# Redesigning a nanobody against a PadR regulator

The target was a bacterial PadR family transcriptional regulator.

Target sequence: MQRLTRTTTRALLAFLDVPRSWRYGYDLMKVASLSSGTLYPLLARLTDEGWLESRWEESEFPGKPPRQLYRLTATGRPEARHALERAQASWLRPLRTTET

Starting nanobody, numbered sequentially along the chain: EVQLVESGGGLVQAGDSLRLSCTASGRLNAFKLRAWFRQAPGKEREFVSVIFEVLELTDYADSVRGRFSISADSAKNTVYLQMNSLKPEDTAVYYCAVLKLVLDDNDDVFVKYDHWGQGTQVTVSS

Backbone model:
């Protein structure tokens, strides 16, 4: 049974917010509040699992490095949802407690 | 700063239906949830329903499950609470709320209250 880390949870939620959009790694760092050293190994793993696809975008300006873009695949979108759904059962439990 | 505006409350008879609306002043990020709570006179505010739009997931308090339905219109930043088969026990001020996910360093996830609406009165007479 896969356990979701904080890092994986934050990244998957960031992707699912705009599930069909290409996202820059830099943008994902900001949206998910993750460092590059934490995020990029995760992105590589999810790409290897077939949940993400990536492509390079060359910079139009000299001196700027090319940027890598990521997107959930058609397989990755439902897999990401299912993983988060299994975890969220415990997230909402405190809401159902309404007595003193 | 997010502002929430509820509408749709009123006085109805037992067995009737009502639909509440709650519009947020702007689009909420992926770490926010929309919820309804209610407070009857002399009682504590209690959970009614929640929607997690990013995951397309809903949940309900047991007392309303099967009678109430929560939904969202993301283009309008609006969530709805459809209340069917209303009972006098459903009489309360209904509040919409925004909740936020908090993920701590131990991979624990919990939900905190972020913003509240001003409330709308629902009264169900027998």
């Amino acid at each position: 049974m896969q356990r979701l880390t904080r890092t994986t949870t934050r990244a998957l939620l960031a992707f699912l917010d705009v599930p069909r959009s290409w996202r820059y790694g830099y943008d994902l760092m900001k949206v998910a509040s993750l460092s590059s050293g934490t995020l990029y190994p995760l992105l590589a793993r999810l790409t290897d699992e077939g949940w993400l696809e990536s492509r390079w975008e060359e910079s139009e300006f000299p001196g700027k490095p090319p940027r890598q873009l990521y997107r959930l695949t058609a397989t990755g979108r439902p897999e990401a949802r299912h993983a988060l759904e299994r975890a969220q059962a415990s997230w909402l439990r405190p809401l159902r407690t309404t007595e003193t | 700063e997010v502002q929430l505006v509820e509408s749709g409350g009123g006085l109805v008879q037992a067995g009737d239906s009502l639909r509440l609306s709650c519009t947020a002043s702007g689009r909420l990020n992926a770490f926010k949830l929309r919820a309804w709570f209610r407070q009857a006179p002399g009682k504590e505010r209690e959970f009614v329903s929640v929607i997690f739009e990013v995951l397309e997931l809903t949940d309900y308090a047991d007392s309303v499950r099967g009678r109430f339905s929560i939904s969202a219109d993301s283009a309008k930043n609006t969530v709805y609470l459809q209340m069917n088969s209303l009972k006098p026990e459903d009489t309360a001020v209904y509040y919409c709320a925004v909740l936020k996910l908090v993920l701590d360093d131990n991979d624990d996830v919990f939900v905190k209250y972020d913003h509240w609406g001003q409330g709308t009165q629902v009264t169900v007479s027998s």

All structures and outcomes here were computed, with no binding measurements behind them.

## CDR2 and the edge of CDR3

The first design combined the nanobody mutations F52->L, V54->Y and D107->S, and was far inferior to the starting sequence by the score. In CDR2, F52 had rested against target L13 and W91, and V54 against target L16 and D17. In CDR3, D107 had touched target T5 and hydrogen-bonded to the backbone of target R6. The mutant could not be placed reliably, and no single mutation could be blamed.

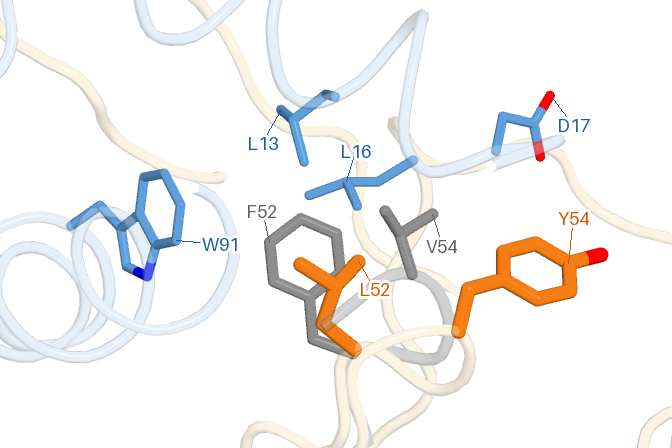
V54->Y and F52->L with target L13, L16, D17 and W91, showing old side chains in gray, new ones in orange and target residues in blue. Only one of the repeated predictions is pictured each time, with dashes for its possible hydrogen bonds; a bond that most other predictions lack is treated as absent in the text.

L55->Y, in CDR2, was predicted to diminish binding. The leucine had contacted target L84, but without a dependable model of the tyrosine complex, the cause was unclear.

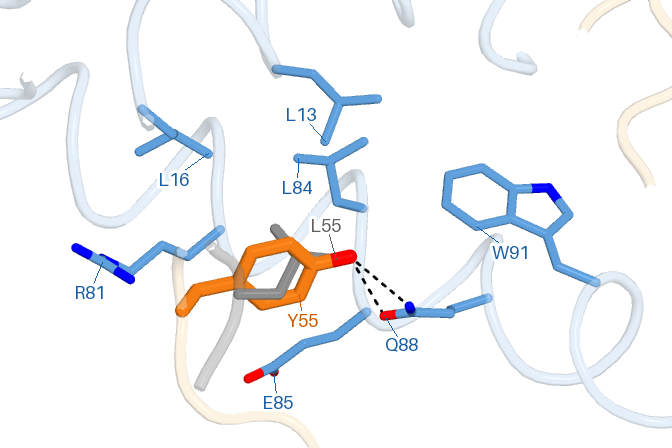
L55->Y with target residues including R81, L84, E85 and Q88.

With F110->Y in CDR3, predicted affinity stayed about level. The phenylalanine had no consistent partner and the tyrosine only grazed target W91, so the starting sequence remained the incumbent.

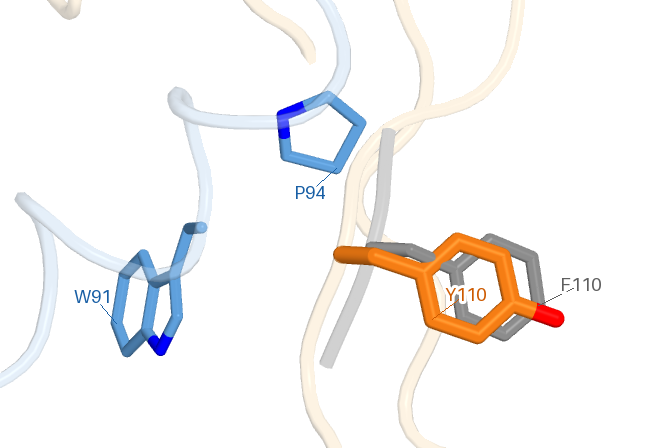
F110->Y with target W91 and P94.

L57->S, in CDR2, was predicted to stabilize the complex and was carried forward. Leucine had lain against target E85 and Q88, two polar helix residues. Serine hydrogen-bonded to that glutamine, suggesting that a small polar group suited this surface better. Nanobody F31 also gained contact with target A32, and nanobody L55 with target Q88.

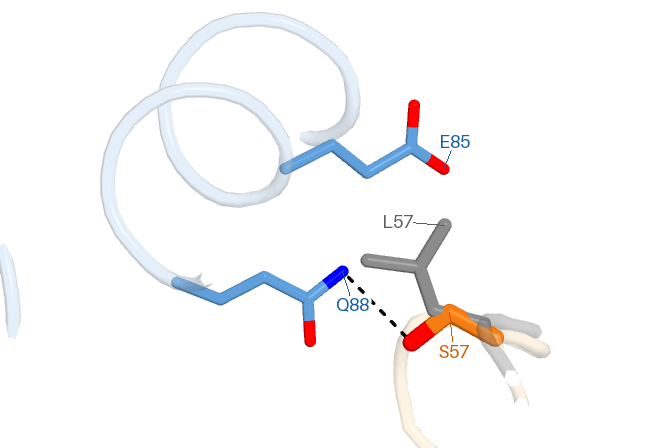
L57->S with target E85 and Q88.

## The loops around target R6, R10 and L84

Predicted affinity decreased with F31->W in CDR1. Phenylalanine had reached target R10, L13, V31 and A32, whereas tryptophan kept only the first two. Nanobody F52 also lost target L13, and nanobody D107 its packing against target T5, so the larger ring may have shifted how the loops sat.

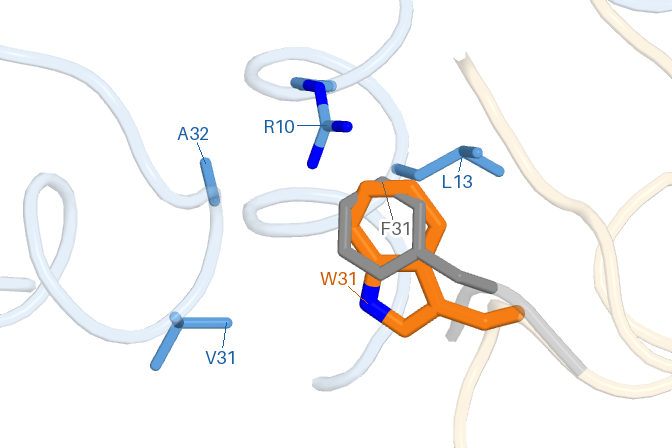
F31->W with target R10, L13, V31 and A32.

Together, L55->N, D104->E and D107->Y roughly tied the incumbent by the score and were not kept. N55 exchanged contact with target L84 for target R81 and hydrogen-bonded to target Q88. In CDR3, E104 and Y107 each made a backbone hydrogen bond to target R6. Gains and losses elsewhere, including the separation of nanobody F31 from target A32, may have evened the balance.

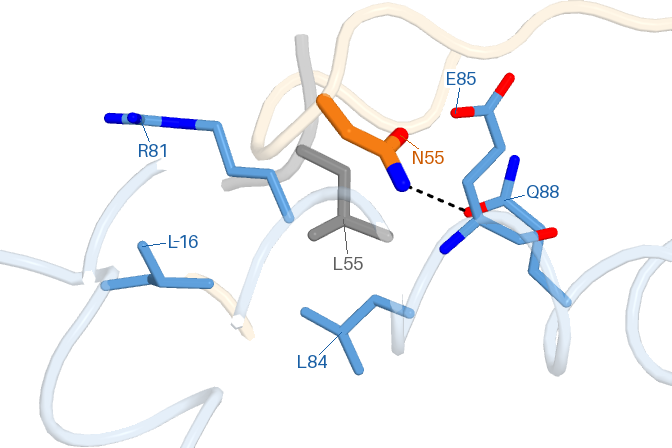
L55->N with target L16, R81, L84, E85 and Q88.

D105->F in CDR3 left predicted affinity essentially unchanged, and the incumbent stood. Either side chain merely brushed target R6. Elsewhere, nanobody V111 gained target L95, while framework D62 lost a salt bridge to target R96.

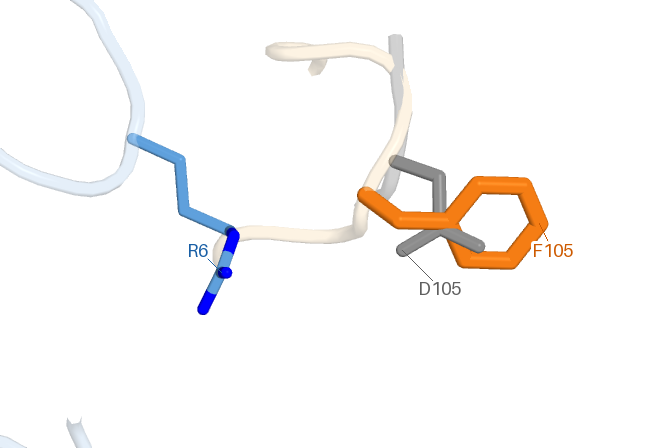
D105->F with target R6.

The combination of L55->N, L103->I and D104->Y was predicted to destabilize the complex severely. L103 had lain along target R6, T9 and R10, while D104 had scarcely reached the target. No trustworthy binding geometry emerged. Since N55 had been tolerated in another combination, the CDR3 mutations were the likelier culprits, though neither was isolated.

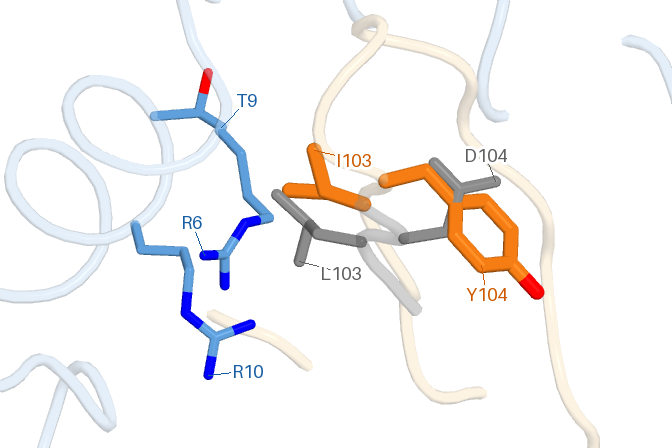
L103->I and D104->Y with target R6, T9 and R10.

A design carrying L33->S, V50->N and L103->R was far inferior by the score. L33 in CDR1 and V50 in CDR2 had only skimmed target L92. An arginine at 103 might have been repelled by target R6 and R10, but with three mutations and no reliable model, that remained conjecture.

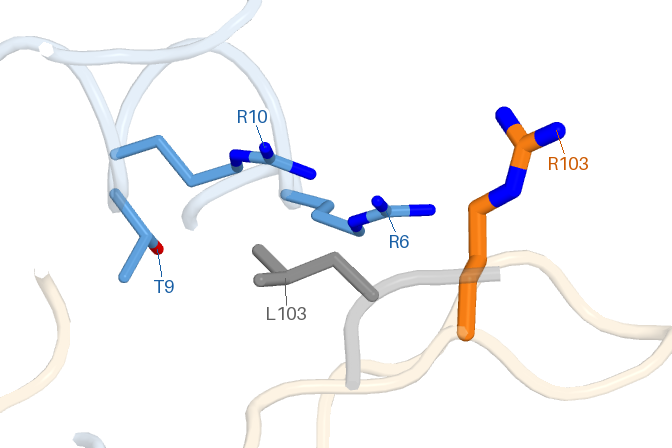
L103->R with target R6, T9 and R10.

## The helical surface from target R81 to R96

L101->Y, in CDR3, was predicted to diminish binding sharply. Leucine had made a hydrophobic contact with target W91, and the mutant found no convincing placement. There may have been too little room for a rigid ring with a polar tip.

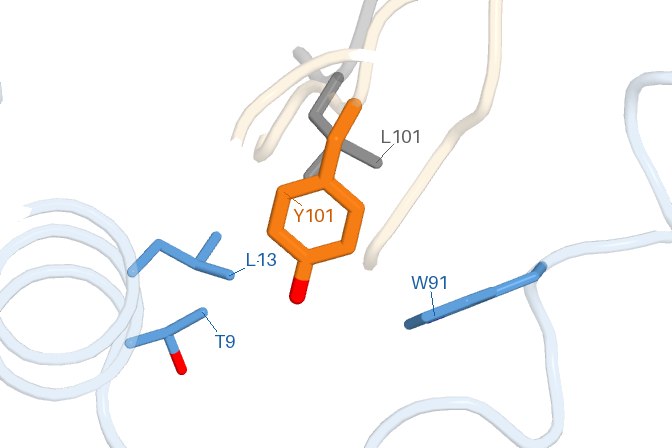
L101->Y with target T9, L13 and W91.

L55->Y was tried again, now alongside S57, and predicted affinity increased, making this design the incumbent. Where leucine had touched target L84 and Q88, tyrosine also reached target L13, R81 and E85, with a backbone hydrogen bond to R81 and a hydrogen bond to Q88. Nanobody F52 shifted from target L13 to Q88, and nanobody F37 and V50 gained target L95 and L92, respectively, although nanobody D107 released target T5 and R6. Only position 57 distinguished this design from the earlier tyrosine mutant, so perhaps the smaller serine gave the ring space to settle.

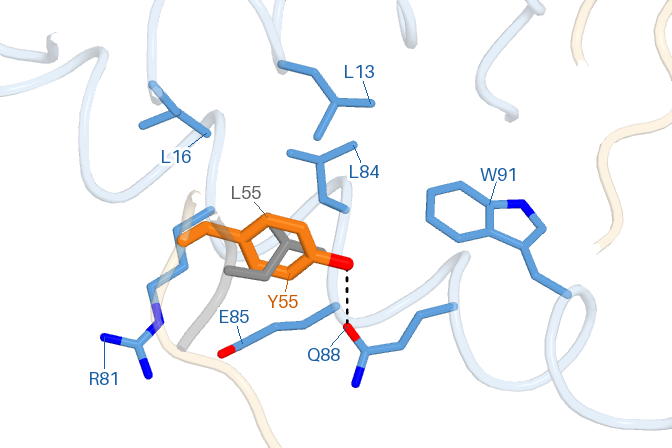
L55->Y with target residues including L13, R81, L84, E85 and Q88.

D59->I in CDR2 was about equal by the score and was not retained. Isoleucine kept contact with target L92 and added target Q88, but gave up the salt bridge to target R96. New packing may have offset that loss and several others nearby.

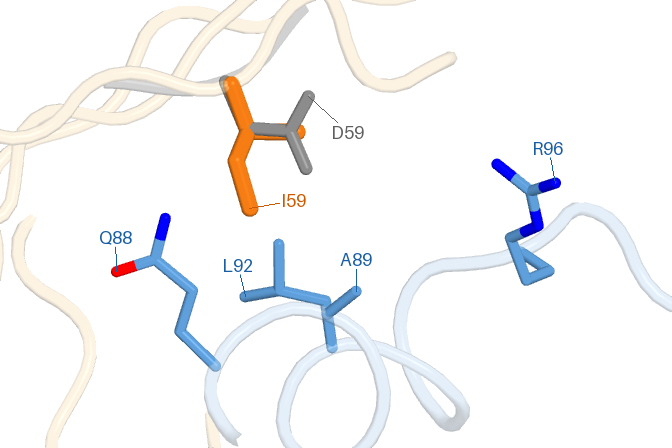
D59->I with target Q88, A89, L92 and R96.

Predicted affinity decreased steeply with L101->K. The complex could not be modelled with confidence, but lysine put a charge where leucine had met target W91. Taken with the tyrosine result, this suggested a preference for a modestly sized, nonpolar side chain.

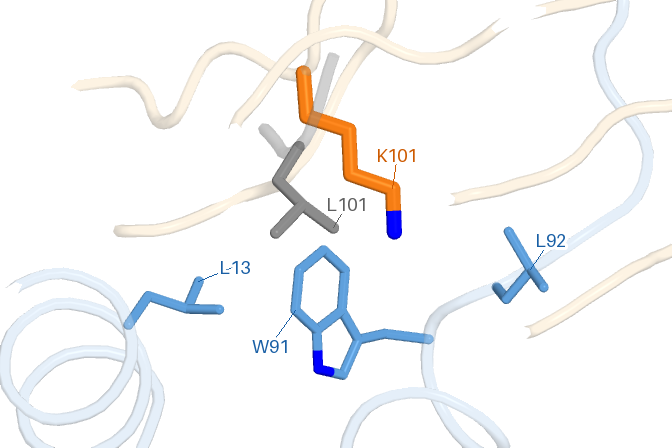
L101->K with target L13, W91 and L92.

Y55->R was predicted to destabilize the complex greatly, and gave no dependable structure. Arginine probably could not reproduce the ring's broad packing between target L13 and L84, and it would have brought positive charge near target R81.

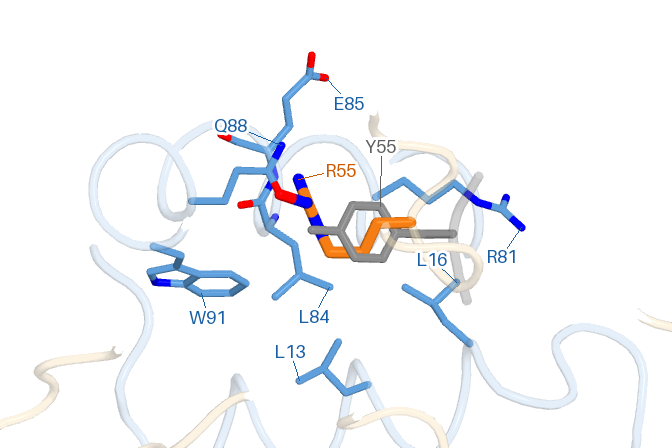
Y55->R with target residues including L13, R81, L84 and E85.

The opposite charge, Y55->E, was also far inferior by the score, again without a reliable placement. Repulsion from target E85 was possible, but the simpler inference from both designs was that this partly hydrophobic site favored a neutral residue.

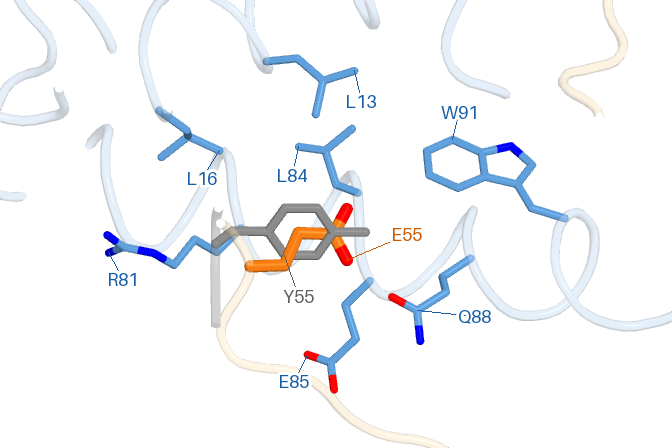
Y55->E with target residues including L13, L84, E85 and Q88.

## The target's N-terminal region and neighboring W91

A30->I, L103->F and D104->G were together predicted to boost binding, and all three were carried forward. In CDR1, I30 kept alanine's contacts with target L13 and D17 and extended to target A14 and V31. F103 covered target R6, T9 and R10, as leucine had. G104 gave up the salt bridge to target R10 that aspartate had formed in the incumbent, while nanobody D107 recovered target T5 and R6. Fuller packing or a more flexible CDR3 could have helped, but the contributions could not be separated.

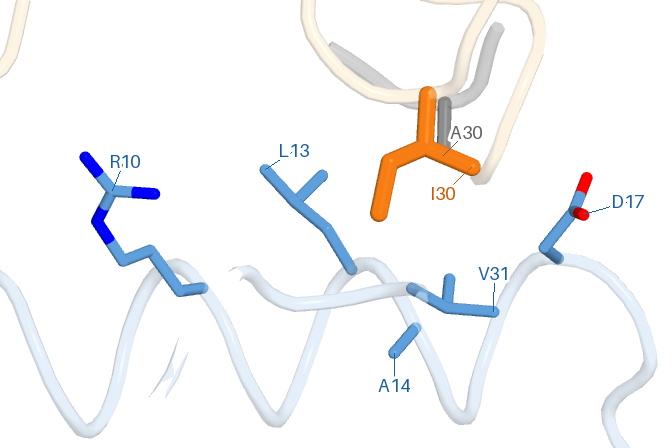
A30->I with target R10, L13, A14, D17 and V31.

With F52->N, predicted affinity decreased drastically. The ring had sat against target Q88, W91 and L92, whereas asparagine hardly reached target L13 and Q88. CDR1 shifted too: R27 lost its salt bridge to target D17, and I30 moved from target A14 and D17 toward R10 and A32. The aromatic side chain probably helped seat the whole nanobody.

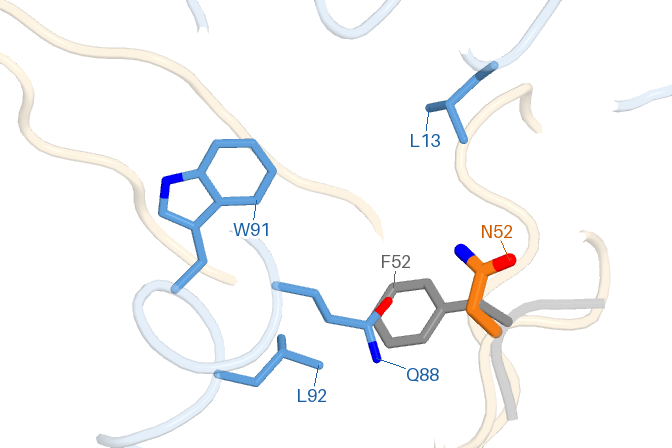
F52->N with target L13, Q88, W91 and L92.

N106->D in CDR3 made little difference to predicted binding and was not adopted. Asparagine had only glanced off target R3, and aspartate made no lasting contact.

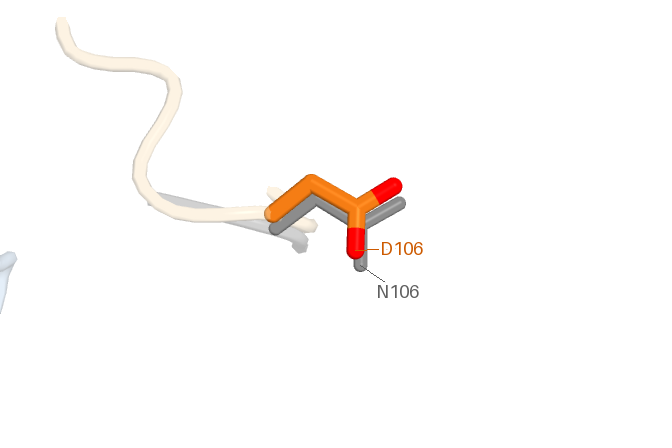
N106->D, with no target residue near enough to be drawn.

## What the target wanted

The best design carried A30->I, L55->Y, L57->S, L103->F and D104->G. It was far superior to the start by the score, and its interface was predicted with confidence.

Final sequence: EVQLVESGGGLVQAGDSLRLSCTASGRLNIFKLRAWFRQAPGKEREFVSVIFEVYESTDYADSVRGRFSISADSAKNTVYLQMNSLKPEDTAVYYCAVLKLVFGDNDDVFVKYDHWGQGTQVTVSS

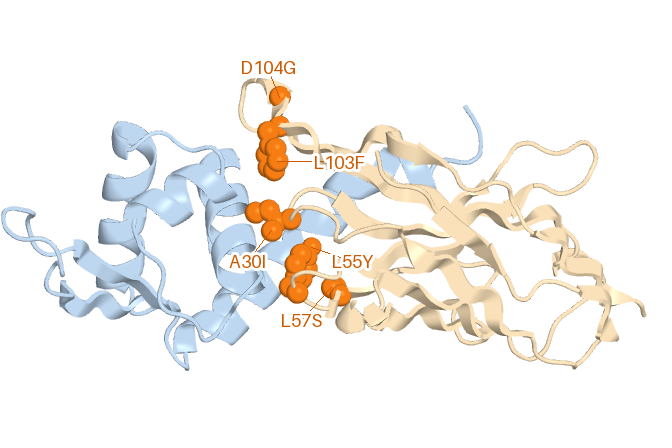
The whole final complex, with the target in pale blue, the nanobody in pale orange and side chains differing from the start as orange spheres.

The predictions favored hydrophobic coverage of the target's helices. Around target W91, that meant an aromatic residue at nanobody position 52 and a leucine at 101, supported by V109 and V111. Around target L13, it meant phenylalanine at 31 and an aliphatic residue at 30, while leucine or phenylalanine at 103 covered target R6, T9 and R10. Nanobody I30, F103 and G104 were supported only as a set.

Along target R81 to Q88, the predictions favored tyrosine at 55 paired with a small polar serine at 57, both hydrogen-bonding to that glutamine. Framework F37 and F47 covered target L95. Salt bridges joined nanobody R27 to target D17 and nanobody D59 and D62 to target R96, although D59 appeared replaceable.

The predictions argued against charge at 55, tyrosine at 55 beside leucine at 57, lysine or tyrosine at 101, asparagine at 52 and tryptophan at 31. The mutations tried at peripheral positions 105, 106 and 110 offered no clear predicted benefit.